Client: How does a minibinder grip a surface where charged side chains of both signs crowd around nonpolar patches and exposed backbone? That is the problem at this site on a DUF3368 domain-containing protein from Thermoprotei.

The target sequence is: MNRRCIVVNSSVVIALARVNLLDVIIRLYKEVIIPSAVYDEVVIRGQGRPGSEELEMLVQQGKARLLSPGDKRLVEALHDPLGLGEAEAIALALEHGCIVALDDRIARSKARSMGLKVIGTLGLLREAYDTNIIDKDRLIQSLEQLRQHGFRISERVLRELIGKLG

The starting binder, 73 residues long, is: DEDFDIDSLGPGDLERLLRMLRYFRRMRRRYLRQGDEDRAEYYRSLIDRARDFYHRNMGEDDDDFEDFWLADV

The two are predicted to dock like this:
Amino acid sequence: MNRRCIVVNSSVVIALARVNLLDVIIRLYKEVIIPSAVYDEVVIRGQGRPGSEELEMLVQQGKARLLSPGDKRLVEALHDPLGLGEAEAIALALEHGCIVALDDRIARSKARSMGLKVIGTLGLLREAYDTNIIDKDRLIQSLEQLRQHGFRISERVLRELIGKLG
Amino acid sequence: DEDFDIDSLGPGDLERLLRMLRYFRRMRRRYLRQGDEDRAEYYRSLIDRARDFYHRNMGEDDDDFEDFWLADV
């Protein structure tokens, strides 16, 4: 059974919420951890924006755990050049032995250099498709919506390859 | 199952490689659900070999493509 845990950064929450698939995370992972900095950015300071209500509800229902990292020195060391949410996500993933969900190239590279397994919004959508949470048409629609919000994907290669997945 | 033999891949076989990755992930999940840790580990090792083949023979520095197709779960 899927026994893995995942720590999720703000950009992943917001992106999945924009395509109405934030719940995919709790369907794919037994434990979902939200860093305090991520909750503050998305729910507290981001009220009324994509992901705010959805994330708040997941935490209130006990479907995602709201945690602060114990290693404050590590967070401070990571916070330049990373955002605070990214720094906390990496620190928590190290503390709990979890996968970390990150989209920023610099953050992803740093996490991998520290031995973490990394997945982003696009990888999570692929997992949702592979596990039949969403179908091919929904995957394509979601990928197109994300491109409109700034994800760089080779349009020709991705669309052609998805068409051939059957 | 021979259609999913990593040793048969050439540098131009990106589509086959991606189909292999999807298949290996599906099989690993199946055996994990069945509690067959040995077979799940066999497919995990095939996933690693396929990702290594991509990086040695086909890789472009395209982080979004790699996240979608290659992310290690």
């Amino acid at each position: 059974m899927n026994r893995r845990c995942i720590v999720v950064n703000s950009s992943v929450v917001i992106a999945l919420a924009r395509v109405n698939l934030l719940d995919v995370i709790i369907r794919l992972y037994k434990e979902v951890i939200i860093p305090s900095a991520v909750y503050d950015e998305v729910v507290i300071r981001g009220q009324g924006r994509p992901g705010s209500e959805e994330l708040e509800m997941l935490v209130q229902q006990g479907k995602a755990r709201l945690l602060s990292p114990g290693d404050k020195r590590l967070v401070e060391a990571l916070h330049d050049p990373l955002g605070l949410g990214e720094a906390e996500a990496i620190a928590l993933a190290l503390e709990h032995g979890c996968i970390v969900a990150l989209d920023d190239r610099i953050a992803r590279s740093k996490a991998r250099s520290m031995g973490l397994k990394v997945i982003g919004t696009l990888g999570l959508l692929r997992e949702a498709y592979d596990t039949n949470i969403i179908d091919k048409d929904r995957l394509i629609q979601s990928l197109e919506q994300l491109r409109q919000h700034g994800f760089r994907i080779s349009e020709r290669v991705l669309r052609e390859l998805i068409g051939k997945l059957g | 199952d021979e259609d999913f033999d990593i040793d048969s891949l050439g540098p131009g076989d990106l589509e086959r490689l991606l189909r292999m990755l999807r298949y290996f992930r599906r099989m690993r999940r199946r055996y994990l659900r069945q509690g067959d840790e040995d077979r799940a580990e066999y497919y995990r090792s095939l996933i690693d070999r396929a990702r290594d083949f991509y990086h040695r023979n086909m890789g472009e520095d395209d982080d979004d493509f790699e996240d979608f197709w290659l992310a290690d779960v």

Consultant: Every group that gives up water to enter an interface needs a suitable partner in return. All structures here are computed models, and the binding outcomes are predictions drawn from them, not measurements.

Client: So, W69F in the binder: good idea or bad idea for binding?

Consultant: Neither, really. Predicted binding holds steady. Trp69, in helix 3, rests on the target's Leu161 and Leu165, while the smaller phenylalanine meets Val157 and Glu160. One patch seems to be traded for a comparable one, and the starting design stays.

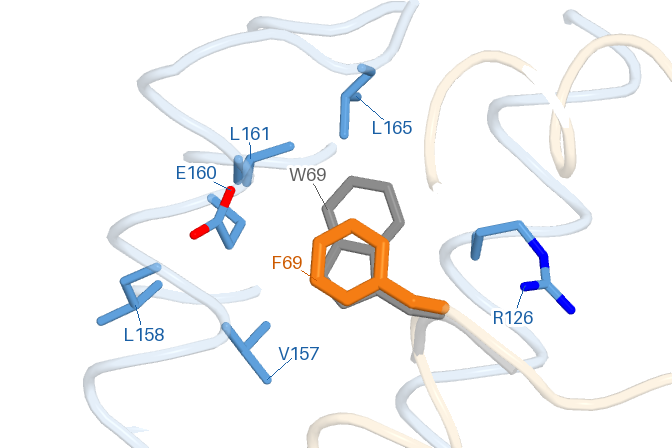
W69F near target Val157, Glu160, Leu161 and Leu165, with the old side chain gray, the new one orange and target residues blue. Each close-up shows one of several predicted models, with close polar atoms joined by dashes; the text goes by what most predictions agree on, which may be fewer bonds.

Client: How does D64F change affinity for the target?

Consultant: It is predicted to lower it. Asp64, in helix 3, touches target Leu122 and hydrogen-bonds to the backbone of Arg152. Phenylalanine reaches the target's Leu122, Ile153 and Val157, but its ring cannot make that bond, and the added nonpolar contact apparently does not compensate.

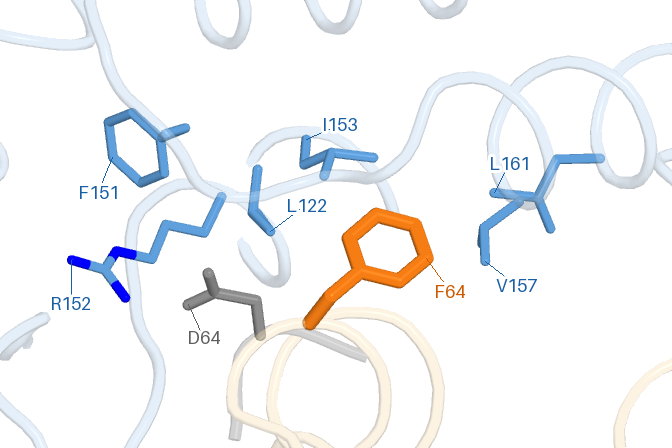
D64F with target Leu122, Arg152, Ile153 and Val157.

Client: Is the R25M variant a poorer binder than the best design so far?

Consultant: Yes, far poorer in the predictions. Arg25, in helix 1, lies against target Arg126, so removing a like charge might look helpful. Yet the methionine design has no reliable modelled placement, and the contacts do not explain the loss.

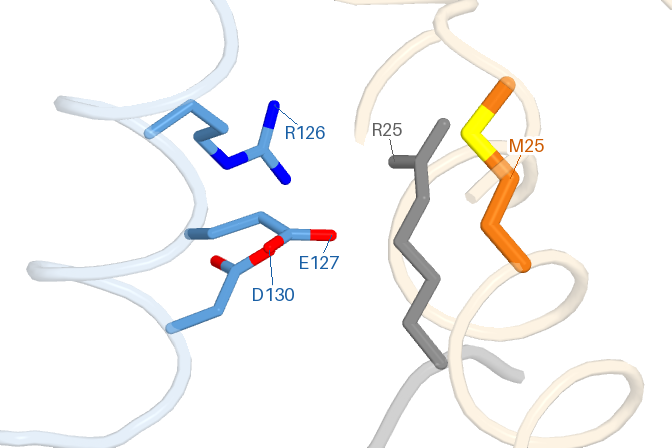
R25M beside target Arg126, Glu127 and Asp130.

Client: What does L18R/F65W do to the strength of the complex?

Consultant: Nothing notable is predicted. In helix 1, position 18 leaves target Leu161 for Arg156, bringing positive charges together. In helix 3, Phe65 touches target Val157 and Leu161, whereas tryptophan touches Arg156 and Val157 and hydrogen-bonds to Glu160. The binder shifts, and gains may offset costs. Neither substitution is kept.

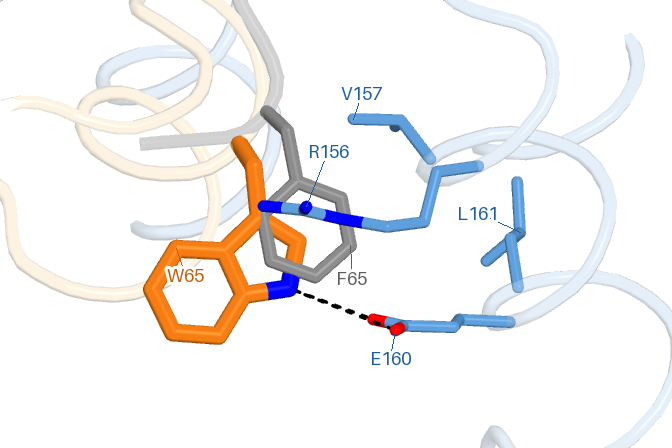
F65W with target Arg156, Val157, Glu160 and Leu161.

Client: What's the likely effect of F68M/D72P?

Consultant: A predicted gain in binding, making this the best design so far. Phe68, in helix 3, contacts target Leu122, Arg126, Leu139, Leu143 and Leu158; flexible methionine keeps the first two and reaches Val157 and Leu161. In the binder's tail, Asp72 forms a salt bridge with target Lys117, while proline lies against Ile99, Lys117, Val118 and Ile119.

The binder also moves, pairing its Arg25 and Arg28 with target Asp130 and Glu127. Better nonpolar fit and these charge pairs could both help, but neither substitution can take the credit alone. Both carry forward.

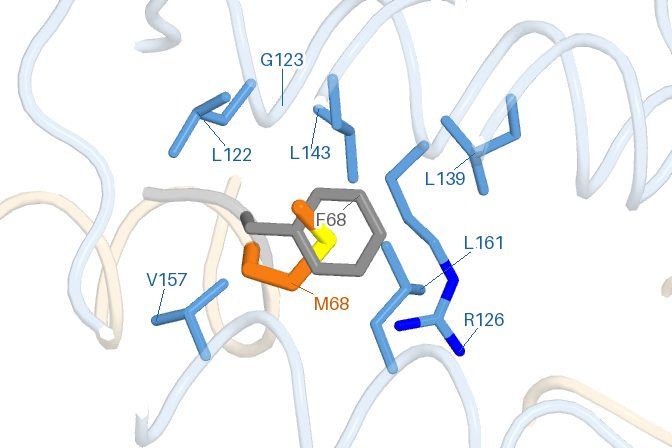
F68M among target Leu122, Arg126, Val157 and Leu161.

Client: Does R29Y outperform the best design so far at binding?

Consultant: No, it is predicted to underperform badly. Arg29, in helix 1, hydrogen-bonds to the target's Tyr129 backbone and to Asn132. Tyrosine merely leans on target Asp130 and Thr131, and binder Arg28 loses its salt bridge. This spot seems to suit a flexible, positive hydrogen-bond donor.

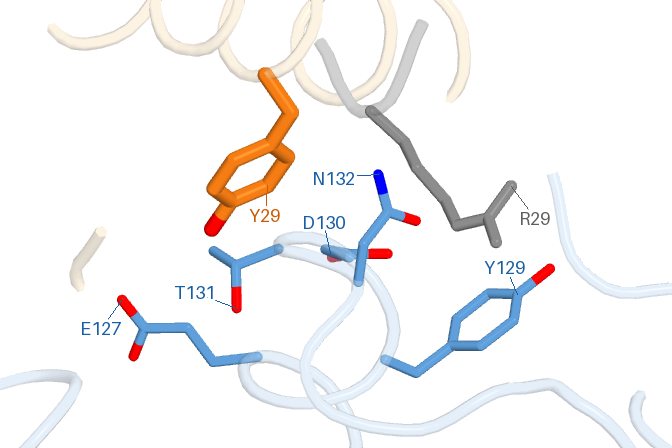
R29Y near target Tyr129, Asp130, Thr131 and Asn132.

Client: And R29E/D63Y, good idea or bad?

Consultant: Predicted binding drops sharply. Glutamate cannot donate the side-chain hydrogen bonds of binder Arg29, and tyrosine removes the charge that links Asp63, in helix 3, to target Arg105, Arg108 and Arg112. Either could hurt, but the model settles on no trustworthy arrangement, and their effects cannot be separated.

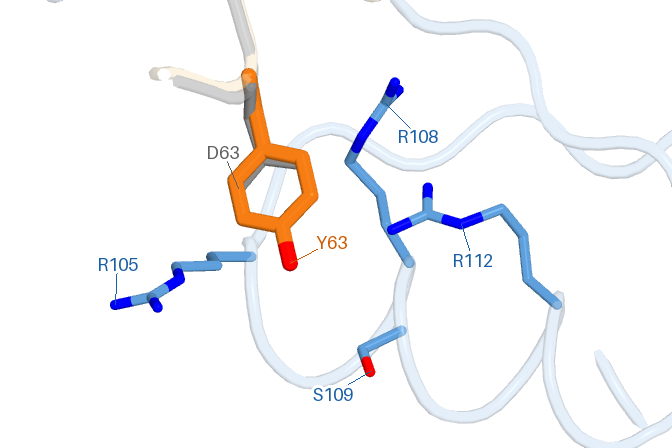
D63Y with target Arg105, Arg108 and Arg112.

Client: How does R28Y/D67Y change affinity?

Consultant: It is expected to lower it greatly. Binder Arg28, in helix 1, pairs with target Glu127. Binder Asp67, in helix 3, pairs with target Arg108 and hydrogen-bonds to the backbone of Gly120, Leu122 and Gly123. Tyrosines replace both charges with bulk, a plausible cause, though the new complex is too uncertain to read contacts from.

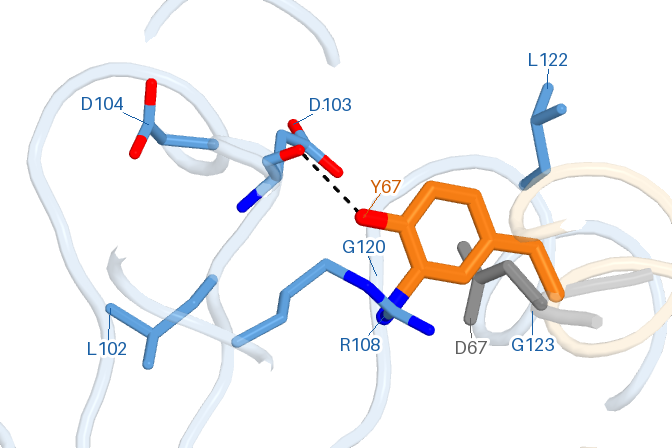
D67Y near target Arg108, Gly120, Leu122 and Gly123.

Client: Is W69F, now on top of F68M/D72P, a poorer binder than the best design so far?

Consultant: No, it is predicted to be better, and it is kept. In this background Trp69 touches only target Glu160, while phenylalanine also reaches Val157 and Leu161. The smaller ring probably fits this nonpolar patch better now that the binder has moved. A neutral substitution can become useful once its surroundings change.

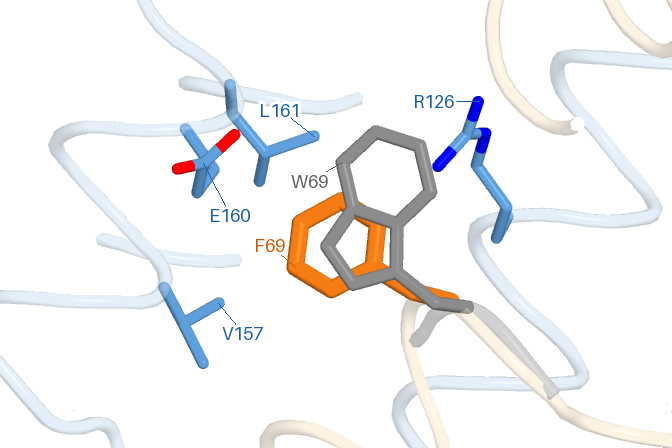
W69F with target Val157, Glu160 and Leu161.

Client: What does D61Y do to the strength of the complex?

Consultant: It weakens it, by prediction. Asp61, in the loop before helix 3, forms a salt bridge with target Arg156; tyrosine instead rests on Arg112. The binder shifts, and its Asp67 loses a hydrogen bond to the target's Leu122 backbone. The loop's charge may help hold the binder in place.

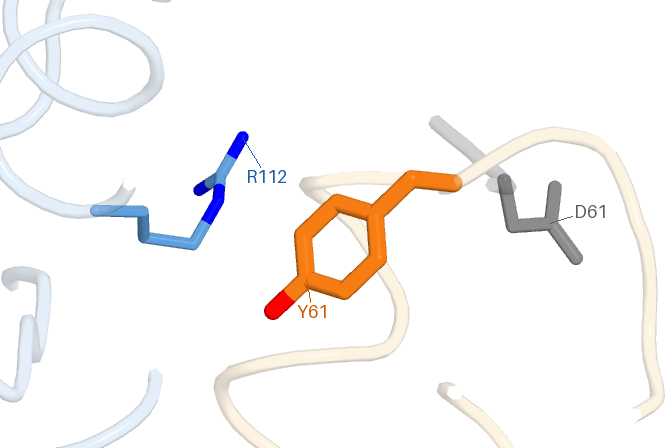
D61Y beside target Arg112, with the old binder laid onto the new pose.

Client: What's the likely effect of D62E?

Consultant: Computed binding improves, so this becomes the best design so far. Asp62, in the same loop, only grazes target Arg152, and glutamate has no lasting target contact, so its own contacts do not explain the gain. The effect may be indirect: binder Glu60 gains a salt bridge with target Arg112, although some contacts elsewhere are lost.

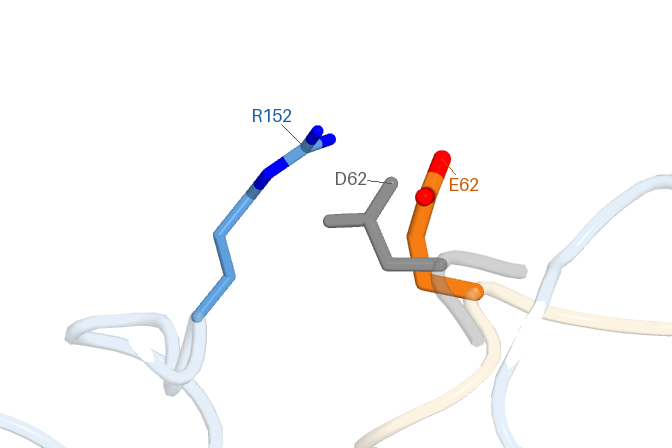
D62E and target Arg152.

Client: Does D67Y alone outperform the best design so far?

Consultant: No, its predicted binding falls far short. Tyrosine still touches target Gly120 and Leu122, but loses aspartate's salt bridge with Arg108 and hydrogen bonds to the Gly120 and Gly123 backbone. A compact carboxylate accepts bonds from backbone amides well, which seems to outweigh having target Asp103 nearby. This substitution could account for the R28Y/D67Y result, though R28Y alone remains unknown.

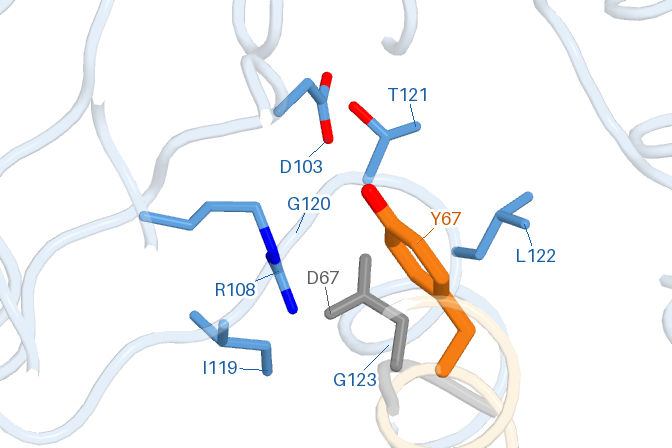
D67Y among target Asp103, Arg108, Gly120, Leu122 and Gly123.

Client: R29K, then: good idea or bad idea?

Consultant: Neither, as modelled binding stays about level. Lysine preserves the hydrogen bonds to the target's Tyr129 backbone and Asn132. Set beside tyrosine, that supports the need for a flexible, positive donor. The binder keeps Arg29.

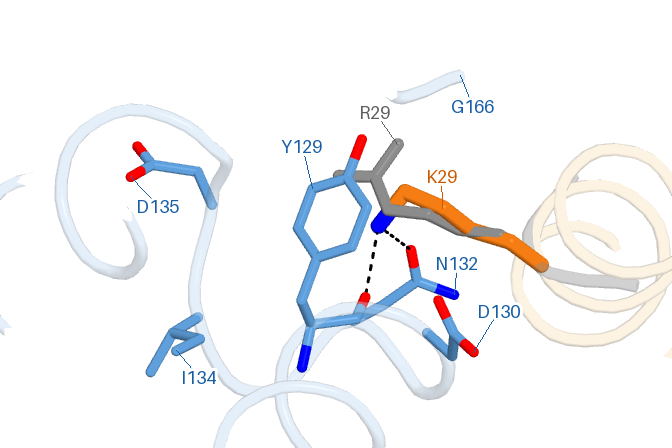
R29K with target Tyr129, Asp130 and Asn132.

Client: How does D64Q change affinity?

Consultant: The prediction is a large decrease. Binder Asp64 now hydrogen-bonds to both the side chain and backbone of target Ser154 and touches Val157. Glutamine bonds to the target's Arg152 and Ser154 backbone and touches Leu122 and Ile153, but loses the serine side-chain bond. Like phenylalanine, it is larger and uncharged, so a short acid seems to matter.

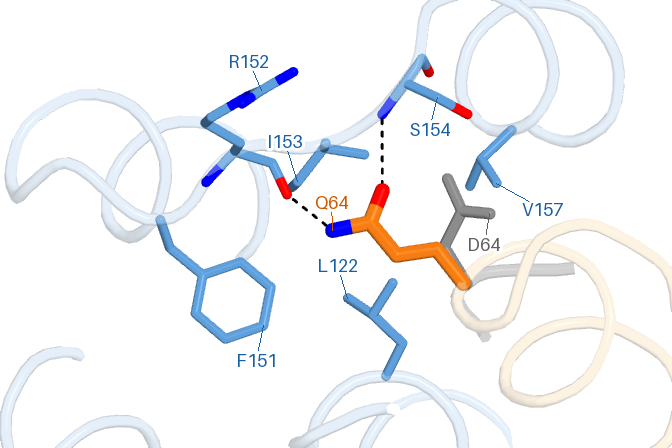
D64Q near target Leu122, Arg152, Ile153 and Ser154.

Client: Is R22Y a poorer binder than the best design so far?

Consultant: No, it is predicted to be about equivalent. Arg22, in helix 1, forms a salt bridge with target Glu160 but lies against the like-charged Lys164. Tyrosine hydrogen-bonds to that glutamate and still touches the lysine, perhaps shedding attraction and repulsion together. Arg22 stays.

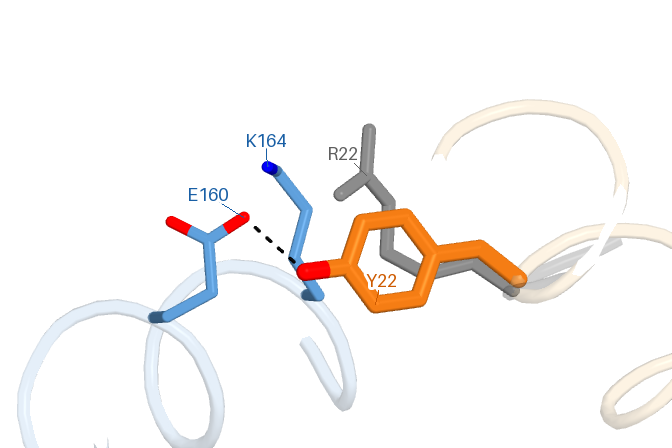
R22Y with target Glu160 and Lys164.

Client: What does R28K/L32G do to the strength of the complex?

Consultant: It greatly weakens predicted binding. Lysine keeps arginine's salt bridge with target Glu127. Binder Leu32 rests on target Thr131, whereas glycine only brushes Asn132, and the backbone of binder Arg29 loses its bond to that asparagine. Glycine removes packing and may loosen helix 1, making it the likelier cause, but neither substitution appears alone.

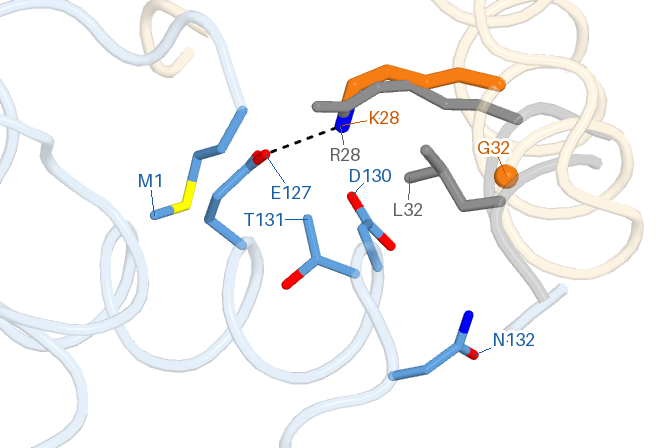
R28K/L32G near target Glu127, Thr131 and Asn132.

Client: Which design is best overall?

Consultant: The one carrying D62E/F68M/W69F/D72P. It is predicted to bind far better than the start, with a confidently modelled interface.

Its sequence is: DEDFDIDSLGPGDLERLLRMLRYFRRMRRRYLRQGDEDRAEYYRSLIDRARDFYHRNMGEDEDDFEDMFLAPV

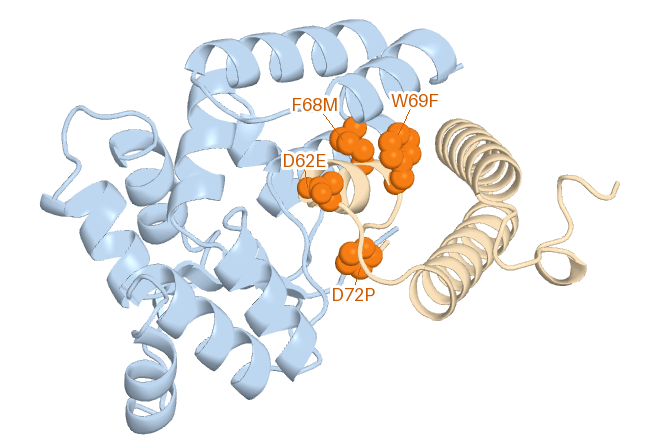
The whole final complex, with the target pale blue, the binder pale orange and the side chains of D62E/F68M/W69F/D72P as orange spheres.

Client: What does this target want from a binder?

Consultant: The predictions favor short acids in helix 3: Asp64 for target Ser154, and Asp67 for target Arg108 and the backbone around Gly120. Binder Glu60, Asp61 and Asp63 meet the surrounding arginines, with glutamate preferred at 62, perhaps indirectly. For nonpolar contact, they favor Met68, Phe69 and Pro72 in combination, the first two covering target Leu122, Val157 and Leu161, and the proline lying against Ile99 and Val118.

On helix 1, they favor arginines at 25 and 28 facing target Asp130 and Glu127, arginine or lysine at 29, and probably leucine at 32, while position 22 tolerates tyrosine. They argue against aromatic rings at binder positions 61, 64, 67 and 29, glutamine at 64, methionine at 25 and, less certainly, glycine at 32.